# Nanobody substitutions against a bacterial DNA-binding protein

The target is a bacterial DNA-binding protein.

Target sequence: MANYSTKEFLRKIGVSESTLRRWLSENRIPQLNNVKRDWKGWRIWQDEHVEAVLEYKNRKWLSFKKKGEK

Starting nanobody binder, numbered sequentially along the chain: DVQLVESGGGLVQPGGSLRLSCAASGRTSSILLMGWFRQAPGKEREFVVAIFRTVPLTDAVSLEGRFTISRDNAKNTVYLQINSLRPEDTAVYYCASALGVKGDHPFGAKDFDYWGQGTLVTVSS

Co-folded model of the target and the binder:
């Protein structure tokens, strides 16, 4: 089981911190709502969160391809 | 660094199947994604499918249901099962790996850091 700081997480998923905050506030990826925090209050990101973000990005890209085919 | 070696290519009849393998060695713990591209003669290299852990990440080609990716974490190996082969599937198939995602755009060759030498799949008439 791999744990990531937010910095490491952002690097793996290829988005800015502001983009991630926006997606969280807009609840675009509900699977991220279960992220836990350590004793200092820092988020502990895991592989399932990386999976959720990558799946979300893939669906966005497939949706864009369909629109471009019109 | 990471080294990728493909195998499983060959000559097959239309309607047949092949299972391609890609074994990774070296600094494999840093790999985020592994996946497959293909390049037919005279065409650009195209994304087929990639996988993160157990979750496949797909493209329109993969949505035909004929291409299935899987991964054996114990062997640092990914597989591409190709069913119902057609002459248009003839191509060199490349394994690729990525250490991270580079931006908010569709997967393309530029997103992958390491590449195998390719394995040829020929589908005869």
């Amino acid at each position: 089981m791999a744990n990531y700081s937010t910095k490491e997480f952002l690097r793996k998923i290829g988005v800015s911190e502001s983009t991630l905050r926006r997606w969280l506030s807009e609840n675009r990826i509900p699977q991220l709502n279960n992220v836990k925090r350590d004793w200092k209050g820092w988020r502990i990101w895991q592989d399932e969160h990386v999976e959720a973000v990558l799946e979300y990005k893939n669906r966005k890209w497939l949706s864009f391809k369909k629109k471009g085919e019109k | 660094d990471v080294q990728l070696v493909e195998s499983g290519g060959g000559l097959v009849q239309p309607g047949g199947s092949l299972r391609l393998s890609c074994a990774a060695s070296g600094r494999t713990s840093s790999i985020l994604l592994m996946g497959w591209f293909r390049q037919a003669p005279g065409k650009e290299r195209e994304f087929v499918v990639a996988i993160f852990r157990t979750v496949p990440l797909t493209d329109a080609v993969s949505l035909e249901g004929r291409f299935t990716i899987s991964r054996d974490n114990a062997k640092n190996t990914v597989y591409l099962q190709i069913n119902s082969l057609r002459p248009e599937d003839t191509a060199v198939y490349y394994c690729a790996s990525a250490l991270g995602v580079k931006g908010d755009h569709p997967f393309g060759a530029k997103d992958f850091d390491y590449w195998g030498q390719g394995t040829l799949v020929t589908v005869s008439s």

All structures and binding effects here are predicted by computation, and none is an experimental finding.

## Round 1: F52V and D59E

In the binder's CDR2 loop, Phe52 rests against target Asp47, Val50, Glu51 and Leu54, and Asp59 forms a salt bridge with target Lys65. How would you characterise the predicted impact of F52V and D59E on the bound state?

Result: It is destabilised, and the starting design remains the baseline. The variant cannot be placed reliably on the target. Valine may be too small to cover the ring's patch, although the longer acid could also contribute.

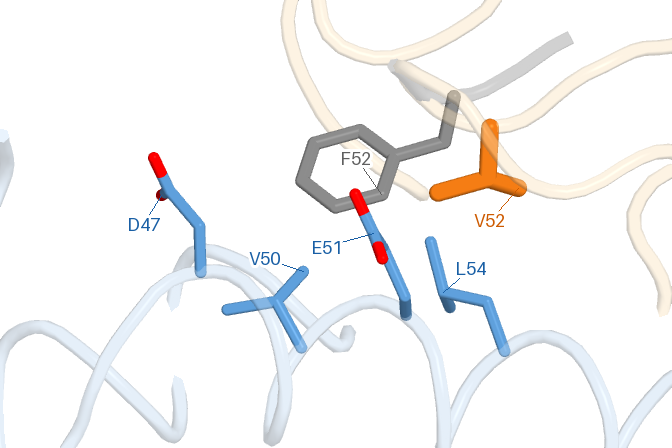
F52V beside target Asp47, Val50, Glu51 and Leu54, with the old side chain gray, the new one orange and target residues blue. Each close-up shows one of several predicted models, with close polar atoms joined by dashes; the description keeps to bonds found in a majority of the models.

## Round 2: L32W and D104P

Binder Leu32, in CDR1, lies against target Lys12, while Asp104, in CDR3, only grazes target Lys57. Is binding expected to get worse or better with L32W and D104P?

Result: Better, most likely, and this becomes the baseline. Trp32 keeps the Lys12 contact, and Pro104 brushes target Ile13, Gly14 and Lys57. Proline may stiffen the loop, but the contacts change too little to explain the gain.

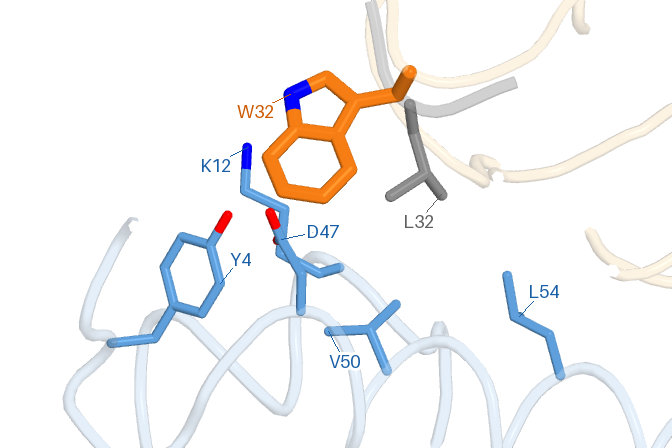
L32W with target Tyr4, Lys12, Asp47, Val50 and Leu54.

## Round 3: L57F, D59L and V101E

Binder Leu57 meets target Leu54 and Asn58, and Val101, in CDR3, also meets Leu54. Binder Asp59 now only skims target Trp61, Leu62 and Lys65. Does predicted binding rise after L57F, D59L and V101E?

Result: No, it falls steeply, and the baseline stays. No dependable pose emerges. A charge beside the target's nonpolar Leu54 could be costly, as could the reshaped side chains at binder positions 57 and 59.

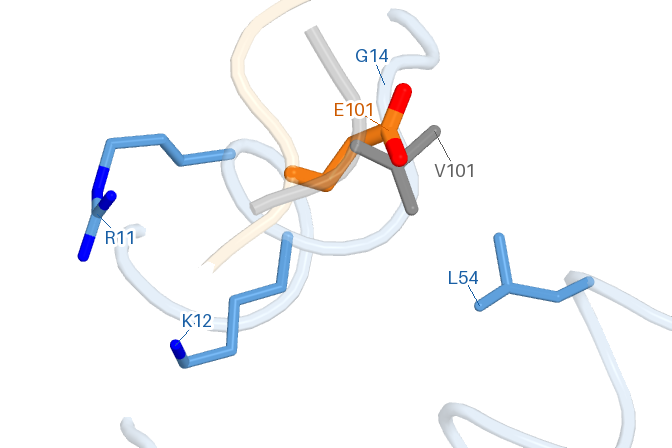
V101E with target Arg11, Lys12, Gly14 and Leu54.

## Round 4: W32L, T58N and H105F

Binder Trp32 leans on target Lys12, Thr58 has a backbone hydrogen bond to target Asn58, and His105, in CDR3, rests on target Trp61. Is predicted binding preserved, improved or reduced following W32L, T58N and H105F?

Result: Improved, and all three carry forward. The restored Leu32 now meets target Asp47, the binder's new Asn58 keeps the backbone bond, and Phe105 lightly touches target Lys12, Leu54 and Asn58. The contacts suggest no clear cause, though tryptophan at position 32 appears dispensable.

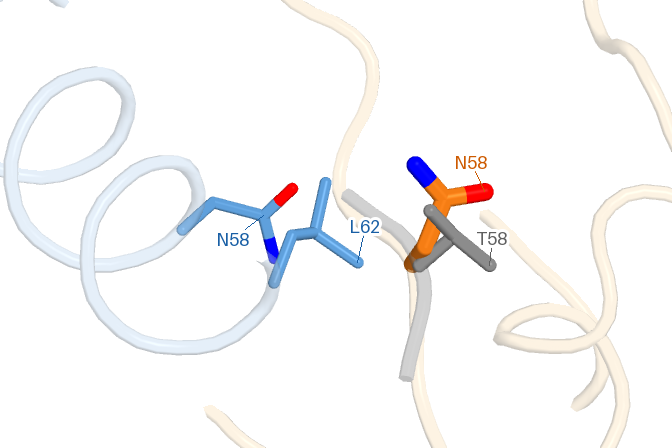
T58N with target Asn58 and Leu62.

## Round 5: F52Y, R53S and G103S

Binder Phe52 covers target Asp47, Val50 and Glu51. Its neighbour Arg53 lies along target Asp47, Glu48 and Glu51, forming a salt bridge with Glu51. In CDR3, Gly103 grazes target Arg11 and Lys12. Is modelled binding tighter or looser after F52Y, R53S and G103S?

Result: Much looser, with no trustworthy pose, so the baseline holds. Serine has neither arginine's reach nor its charge, which plausibly matters at this acidic patch, though the other substitutions may share the cost.

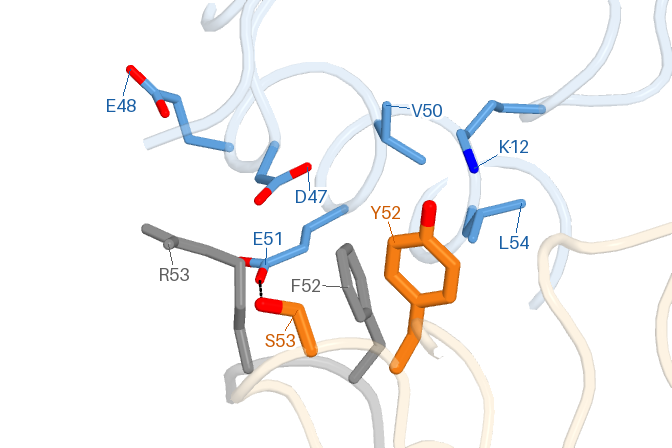
F52Y and R53S with target Lys12, Asp47, Glu48, Val50, Glu51 and Leu54.

## Round 6: R53N and P104I

Binder Arg53 pairs with target Glu51, and Pro104 sits against target Gly14. What do R53N and P104I do to the modelled bound state?

Result: It is strongly destabilised, and the baseline stays. Asn53 touches and hydrogen-bonds to target Glu51, but the salt bridge is gone, and Ile104 only skims target Gly14 and Lys57. The pose shifts, adding contacts with target Leu54 and Lys57 while binder Thr54 and Val101 lose backbone hydrogen bonds. A neutral amide seems a poor replacement for the charge, although losing proline may also matter.

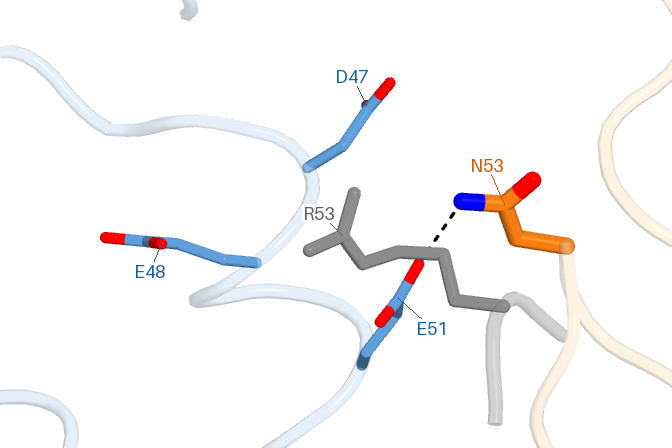
R53N with target Asp47, Glu48 and Glu51.

## Round 7: N58I and G108S

Binder Asn58 makes a backbone hydrogen bond to the target's own Asn58. Binder Gly108, in CDR3, has no lasting target contact. Would you expect worse or better binding with N58I and G108S?

Result: Better, according to the prediction, and the pair joins the baseline. Ile58 retains the backbone bond and adds contact with target Leu62, while Ser108 still makes no steady contact. Nonpolar packing against the leucine is a plausible reason, though an indirect effect of the serine remains possible.

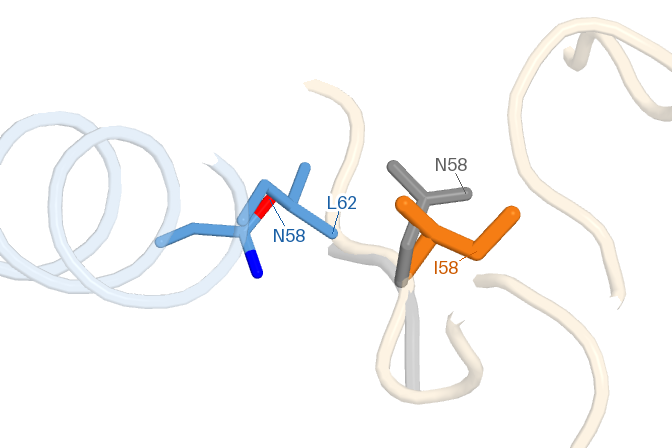
N58I with target Asn58 and Leu62.

## Round 8: R53P, V55I and F107L

Binder Arg53 faces the target's acidic patch, Val55 rests on target Glu51 and Glu55, and Phe107, in CDR3, brushes target Leu54. Does computed binding rise after R53P, V55I and F107L?

Result: No, it drops sharply, and the baseline is kept. The binding arrangement becomes uncertain. Proline removes the positive charge and constrains the CDR2 backbone, so it may do more harm than its milder companions.

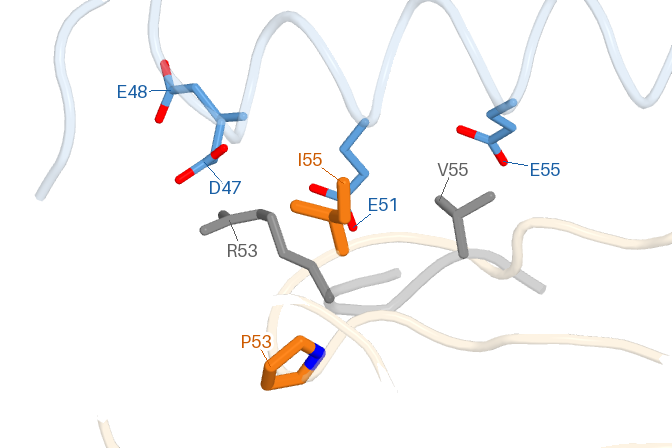
R53P and V55I laid onto the baseline's pose, with target Asp47, Glu48, Glu51 and Glu55.

## Round 9: P56N and V101S

Binder Pro56, in CDR2, grazes target Asn58. Binder Val101 lies against target Lys12 and Val50, with a backbone hydrogen bond to Lys12. Do P56N and V101S preserve, improve or reduce predicted binding?

Result: They greatly reduce it, leaving the baseline in place. Asn56 remains a glancing contact. Ser101 bonds backbone to backbone with target Lys12 and Gly14, touches Ile13 and hydrogen-bonds to Lys57. However, the target's Val50 loses this partner, and binder Leu32, Val61 and Pro104 lose contacts too. The new polar bonds may not repay the lost packing or proline's rigidity.

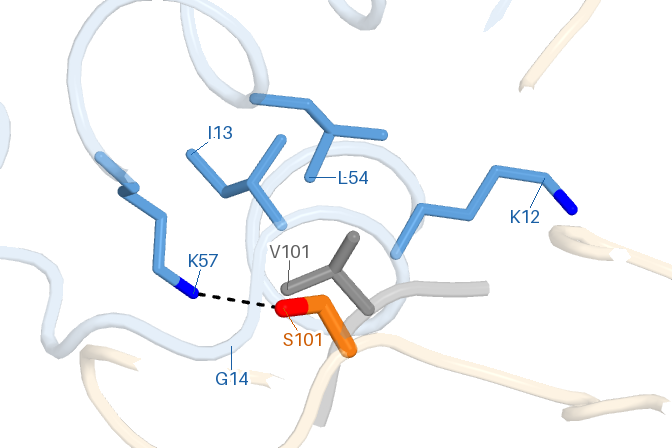
V101S with target Lys12, Ile13, Gly14, Leu54 and Lys57, the old binder laid onto the new pose.

## Round 10: R53H, I58V and P104R

Binder Arg53 forms its salt bridge with target Glu51, Ile58 meets target Asn58 and Leu62, and Pro104 touches target Gly14. Tighter or looser predicted binding after R53H, I58V and P104R?

Result: Far looser, without a reliable pose, and the baseline stands. Histidine is shorter than arginine and mostly uncharged, so it probably cannot maintain the salt bridge. Trimming Ile58 and replacing Pro104 could add to the loss.

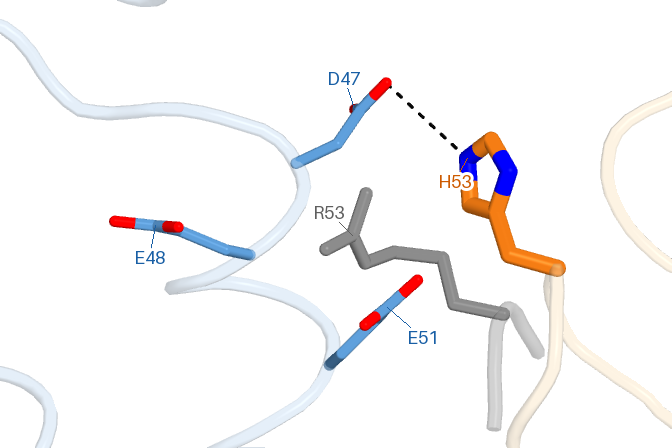
R53H with target Asp47, Glu48 and Glu51.

## Round 11: L57G and D59G

Binder Leu57 sits against target Leu54 and Asn58, while Asp59 now hydrogen-bonds to target Trp61, including through the backbone. How would you describe the predicted effect of L57G and D59G on the bound state?

Result: It is severely destabilised, so the baseline is unchanged. The variant finds no convincing placement. The glycines strip away side chains that meet the target helix and probably make this stretch of CDR2 more flexible.

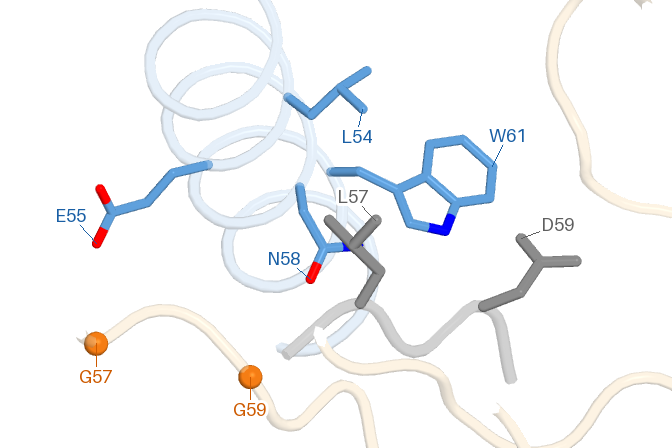
D59G and L57G laid onto the baseline's pose, with target Leu54, Glu55, Asn58 and Trp61.

## Round 12: G103S and F105Y

Binder Gly103 skims target Arg11 and Lys12, and Phe105 skims target Leu54 and Asn58. Is binding predicted to worsen or improve with G103S and F105Y?

Result: It most likely worsens a great deal, and the baseline stays. Ser103 keeps the faint contacts, and Tyr105 settles against target Leu54, as does Phe52. Binder Pro56 gains a backbone bond to target Asn58, but Ile58 loses its own, Leu57 leaves that residue, and Arg53 leaves target Glu48. Small additions in CDR3 may therefore disturb how CDR2 sits.

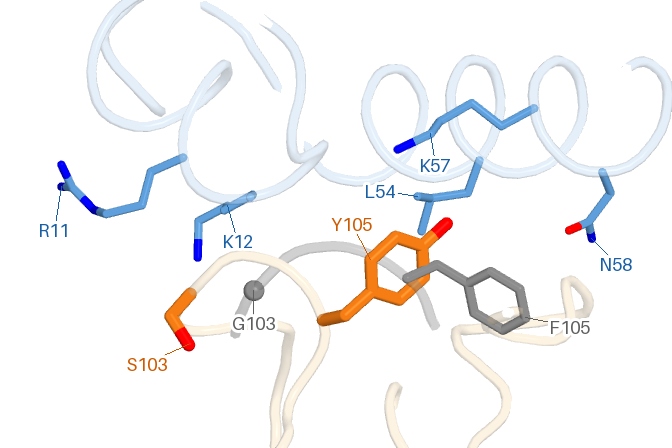
F105Y and G103S with target Arg11, Lys12, Leu54, Lys57 and Asn58.

## Round 13: R53Q and P104T

Binder Arg53 spans target Asp47, Glu48 and Glu51, and Pro104 rests on target Gly14. Does modelled binding rise after R53Q and P104T?

Result: No, it falls a long way, and the baseline remains. No pose can be assigned with confidence. Glutamine is fairly long and polar but neutral, again suggesting that charge matters, although the proline is lost at the same time.

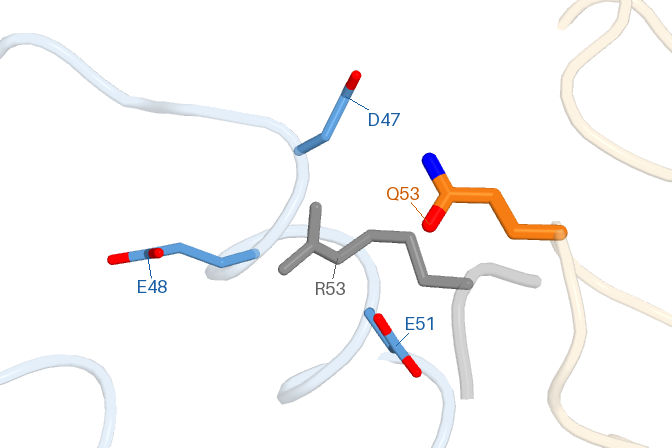
R53Q with target Asp47, Glu48 and Glu51.

## Round 14: F52Q, D59G and G103R

Binder Phe52 covers target Asp47, Val50 and Glu51, Asp59 hydrogen-bonds to target Trp61, and Gly103 brushes target Arg11 and Lys12. Is expected binding preserved, improved or reduced following F52Q, D59G and G103R?

Result: Reduced, so the baseline holds. In a shifted pose, Gln52 still meets target Val50 and Glu51 and hydrogen-bonds to the backbone of Asp47. Gly59 only grazes target Trp61, Arg103 grazes target Lys57, and binder Val61 leaves target Lys65. Losing the ring and the Trp61 bonds plausibly outweighs the new bonding.

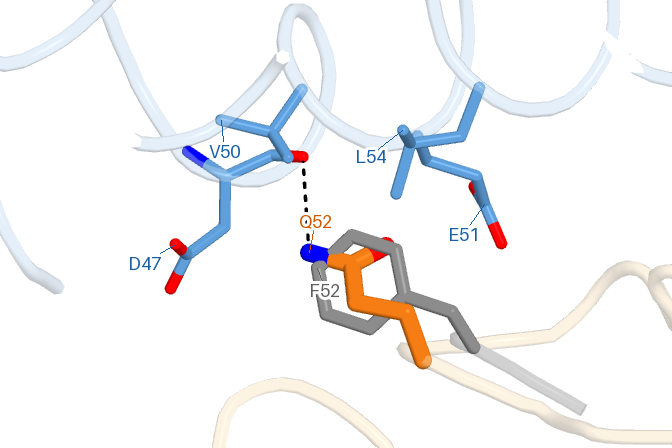
F52Q with target Asp47, Val50, Glu51 and Leu54.

## Round 15: L32H and L57M

Binder Leu32 touches target Asp47, and Leu57 touches target Leu54 and Asn58. Do L32H and L57M make predicted binding tighter or looser?

Result: Much looser, with no dependable placement, and the baseline is retained. Methionine is nonpolar but unbranched. Together with the phenylalanine and glycine variants, this hints that position 57 suits leucine's shape, though histidine at 32 could equally be responsible.

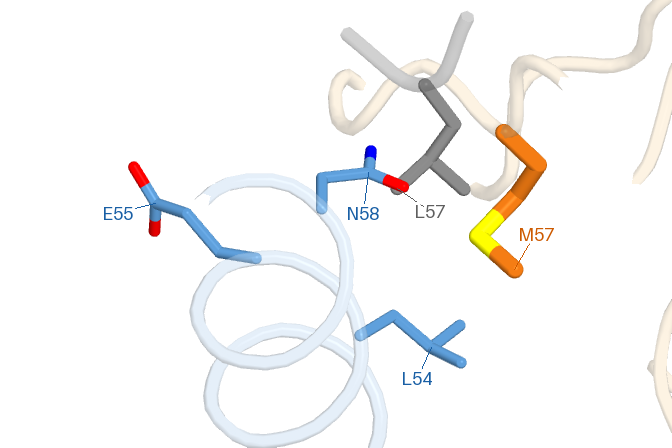
L57M with target Leu54, Glu55 and Asn58.

## Round 16: L32I, F52V and G103M

Binder Leu32 and Phe52 both meet target Asp47, with Phe52 extending over Val50 and Glu51. Binder Gly103 lies lightly against target Arg11 and Lys12. How does the computed bound state respond to L32I, F52V and G103M?

Result: It is greatly destabilised, and the baseline stays. The pose is unresolved. As in round 1, valine may leave the ring's patch underfilled, while methionine could crowd the CDR3 loop.

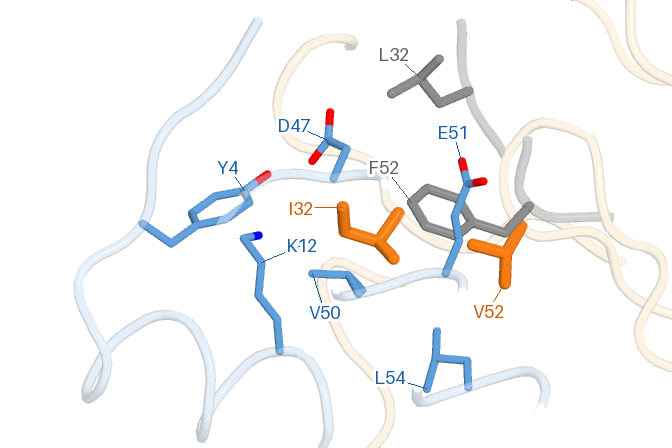
F52V and L32I with target Tyr4, Lys12, Asp47, Val50, Glu51 and Leu54.

## Round 17: F52Y and I58T

Binder Phe52 lies over target Asp47, Val50 and Glu51. Binder Ile58 touches target Leu62 and has a backbone bond to target Asn58. Should predicted binding be worse or better with F52Y and I58T?

Result: Far worse, most likely, so the baseline stands. Tyr52 hydrogen-bonds to target Asp47 and meets Val50, Glu51 and Leu54, while Thr58 keeps isoleucine's contacts. Binder Phe105 and Pro106 gain contacts, but Leu32 leaves target Asp47, Arg53 leaves target Glu48, and Val101 loses its bond to target Lys12. Tyrosine's hydroxyl may displace its neighbours, and threonine may suit the target's Leu62 less well.

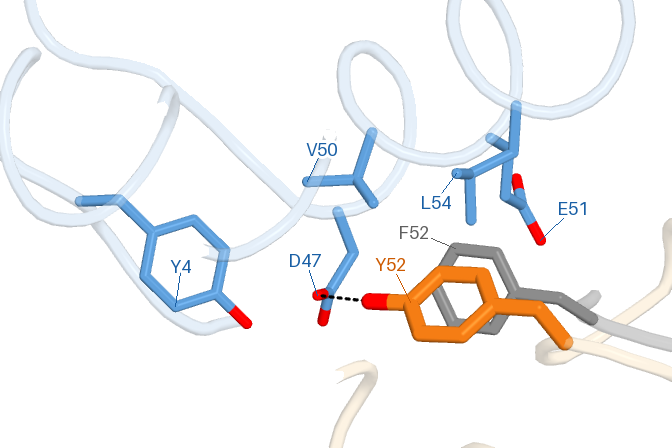
F52Y with target Tyr4, Asp47, Val50, Glu51 and Leu54.

## Round 18: F52N, D59E and K102Q

Binder Phe52 rests on target Asp47, Val50 and Glu51, Asp59 bonds to target Trp61, and Lys102, in CDR3, skims target Arg11 and Lys12. Does predicted binding rise after F52N, D59E and K102Q?

Result: No, it falls heavily, and the baseline is unchanged. No credible pose appears. Small, polar asparagine probably covers target Val50 poorly, and glutamate's extra length may misalign the bonding to Trp61.

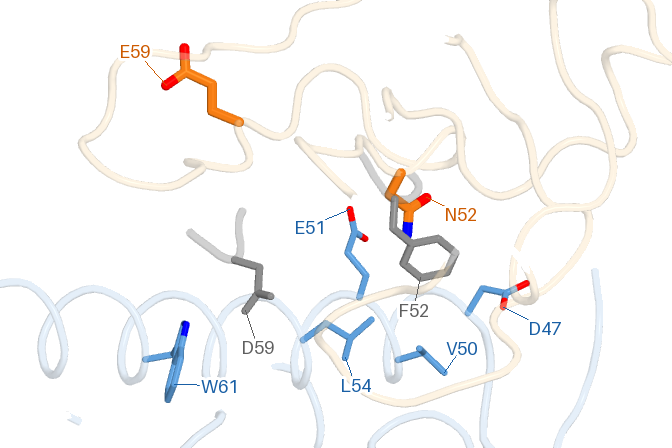
F52N and D59E laid onto the baseline's pose, with target Asp47, Val50, Glu51, Leu54 and Trp61.

## The best design and what the target wants

The best design comes from round 7 and differs from the start by T58I, D104P, H105F and G108S. It is predicted to bind far better than the start, with moderate confidence in the modelled interface.

Final sequence: DVQLVESGGGLVQPGGSLRLSCAASGRTSSILLMGWFRQAPGKEREFVVAIFRTVPLIDAVSLEGRFTISRDNAKNTVYLQINSLRPEDTAVYYCASALGVKGPFPFSAKDFDYWGQGTLVTVSS

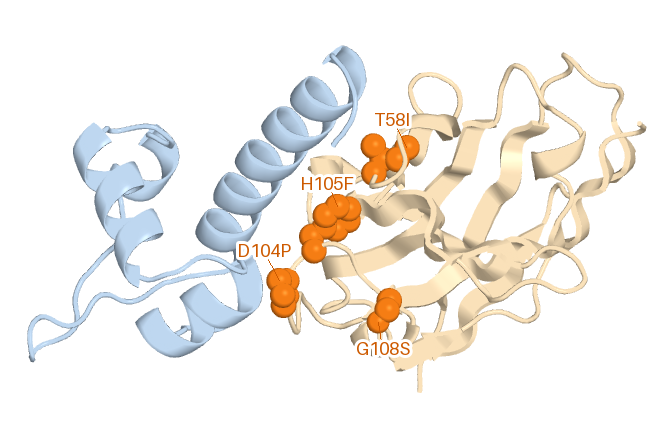
The whole final complex, with the target pale blue, the binder pale orange and side chains that differ from the start as orange spheres.

Every round combines substitutions, so preferences at single positions are inferences. The predictions favor a binder whose CDR2 follows the target's helical surface from Asp47 to Lys65. At binder position 52 they favor phenylalanine over target Val50, and at 53 a long, positive arginine reaching target Glu51. Every variant replacing either fares worse.

Further along, they favor binder Leu57 against target Leu54, nonpolar Ile58 against target Leu62, and Asp59 bonding to target Trp61. Binder Thr54 and Val55 add contacts at target Glu51, framework Val61 meets target Lys65, and Leu32 in CDR1 meets target Asp47.

In CDR3, the predictions favor nonpolar Val101 beside target Lys12 and Val50, a minimal glycine at 103, and proline at 104 against target Gly14. Phe105 and Ser108 accompany gains but have no clear role at the interface.

The changes to avoid, on these predictions, are removing the charge at binder position 53, shrinking or adding polarity to 52, reshaping 57, making 101 polar and enlarging 103. New hydrogen bonds are not expected to help when they come at the cost of existing packing.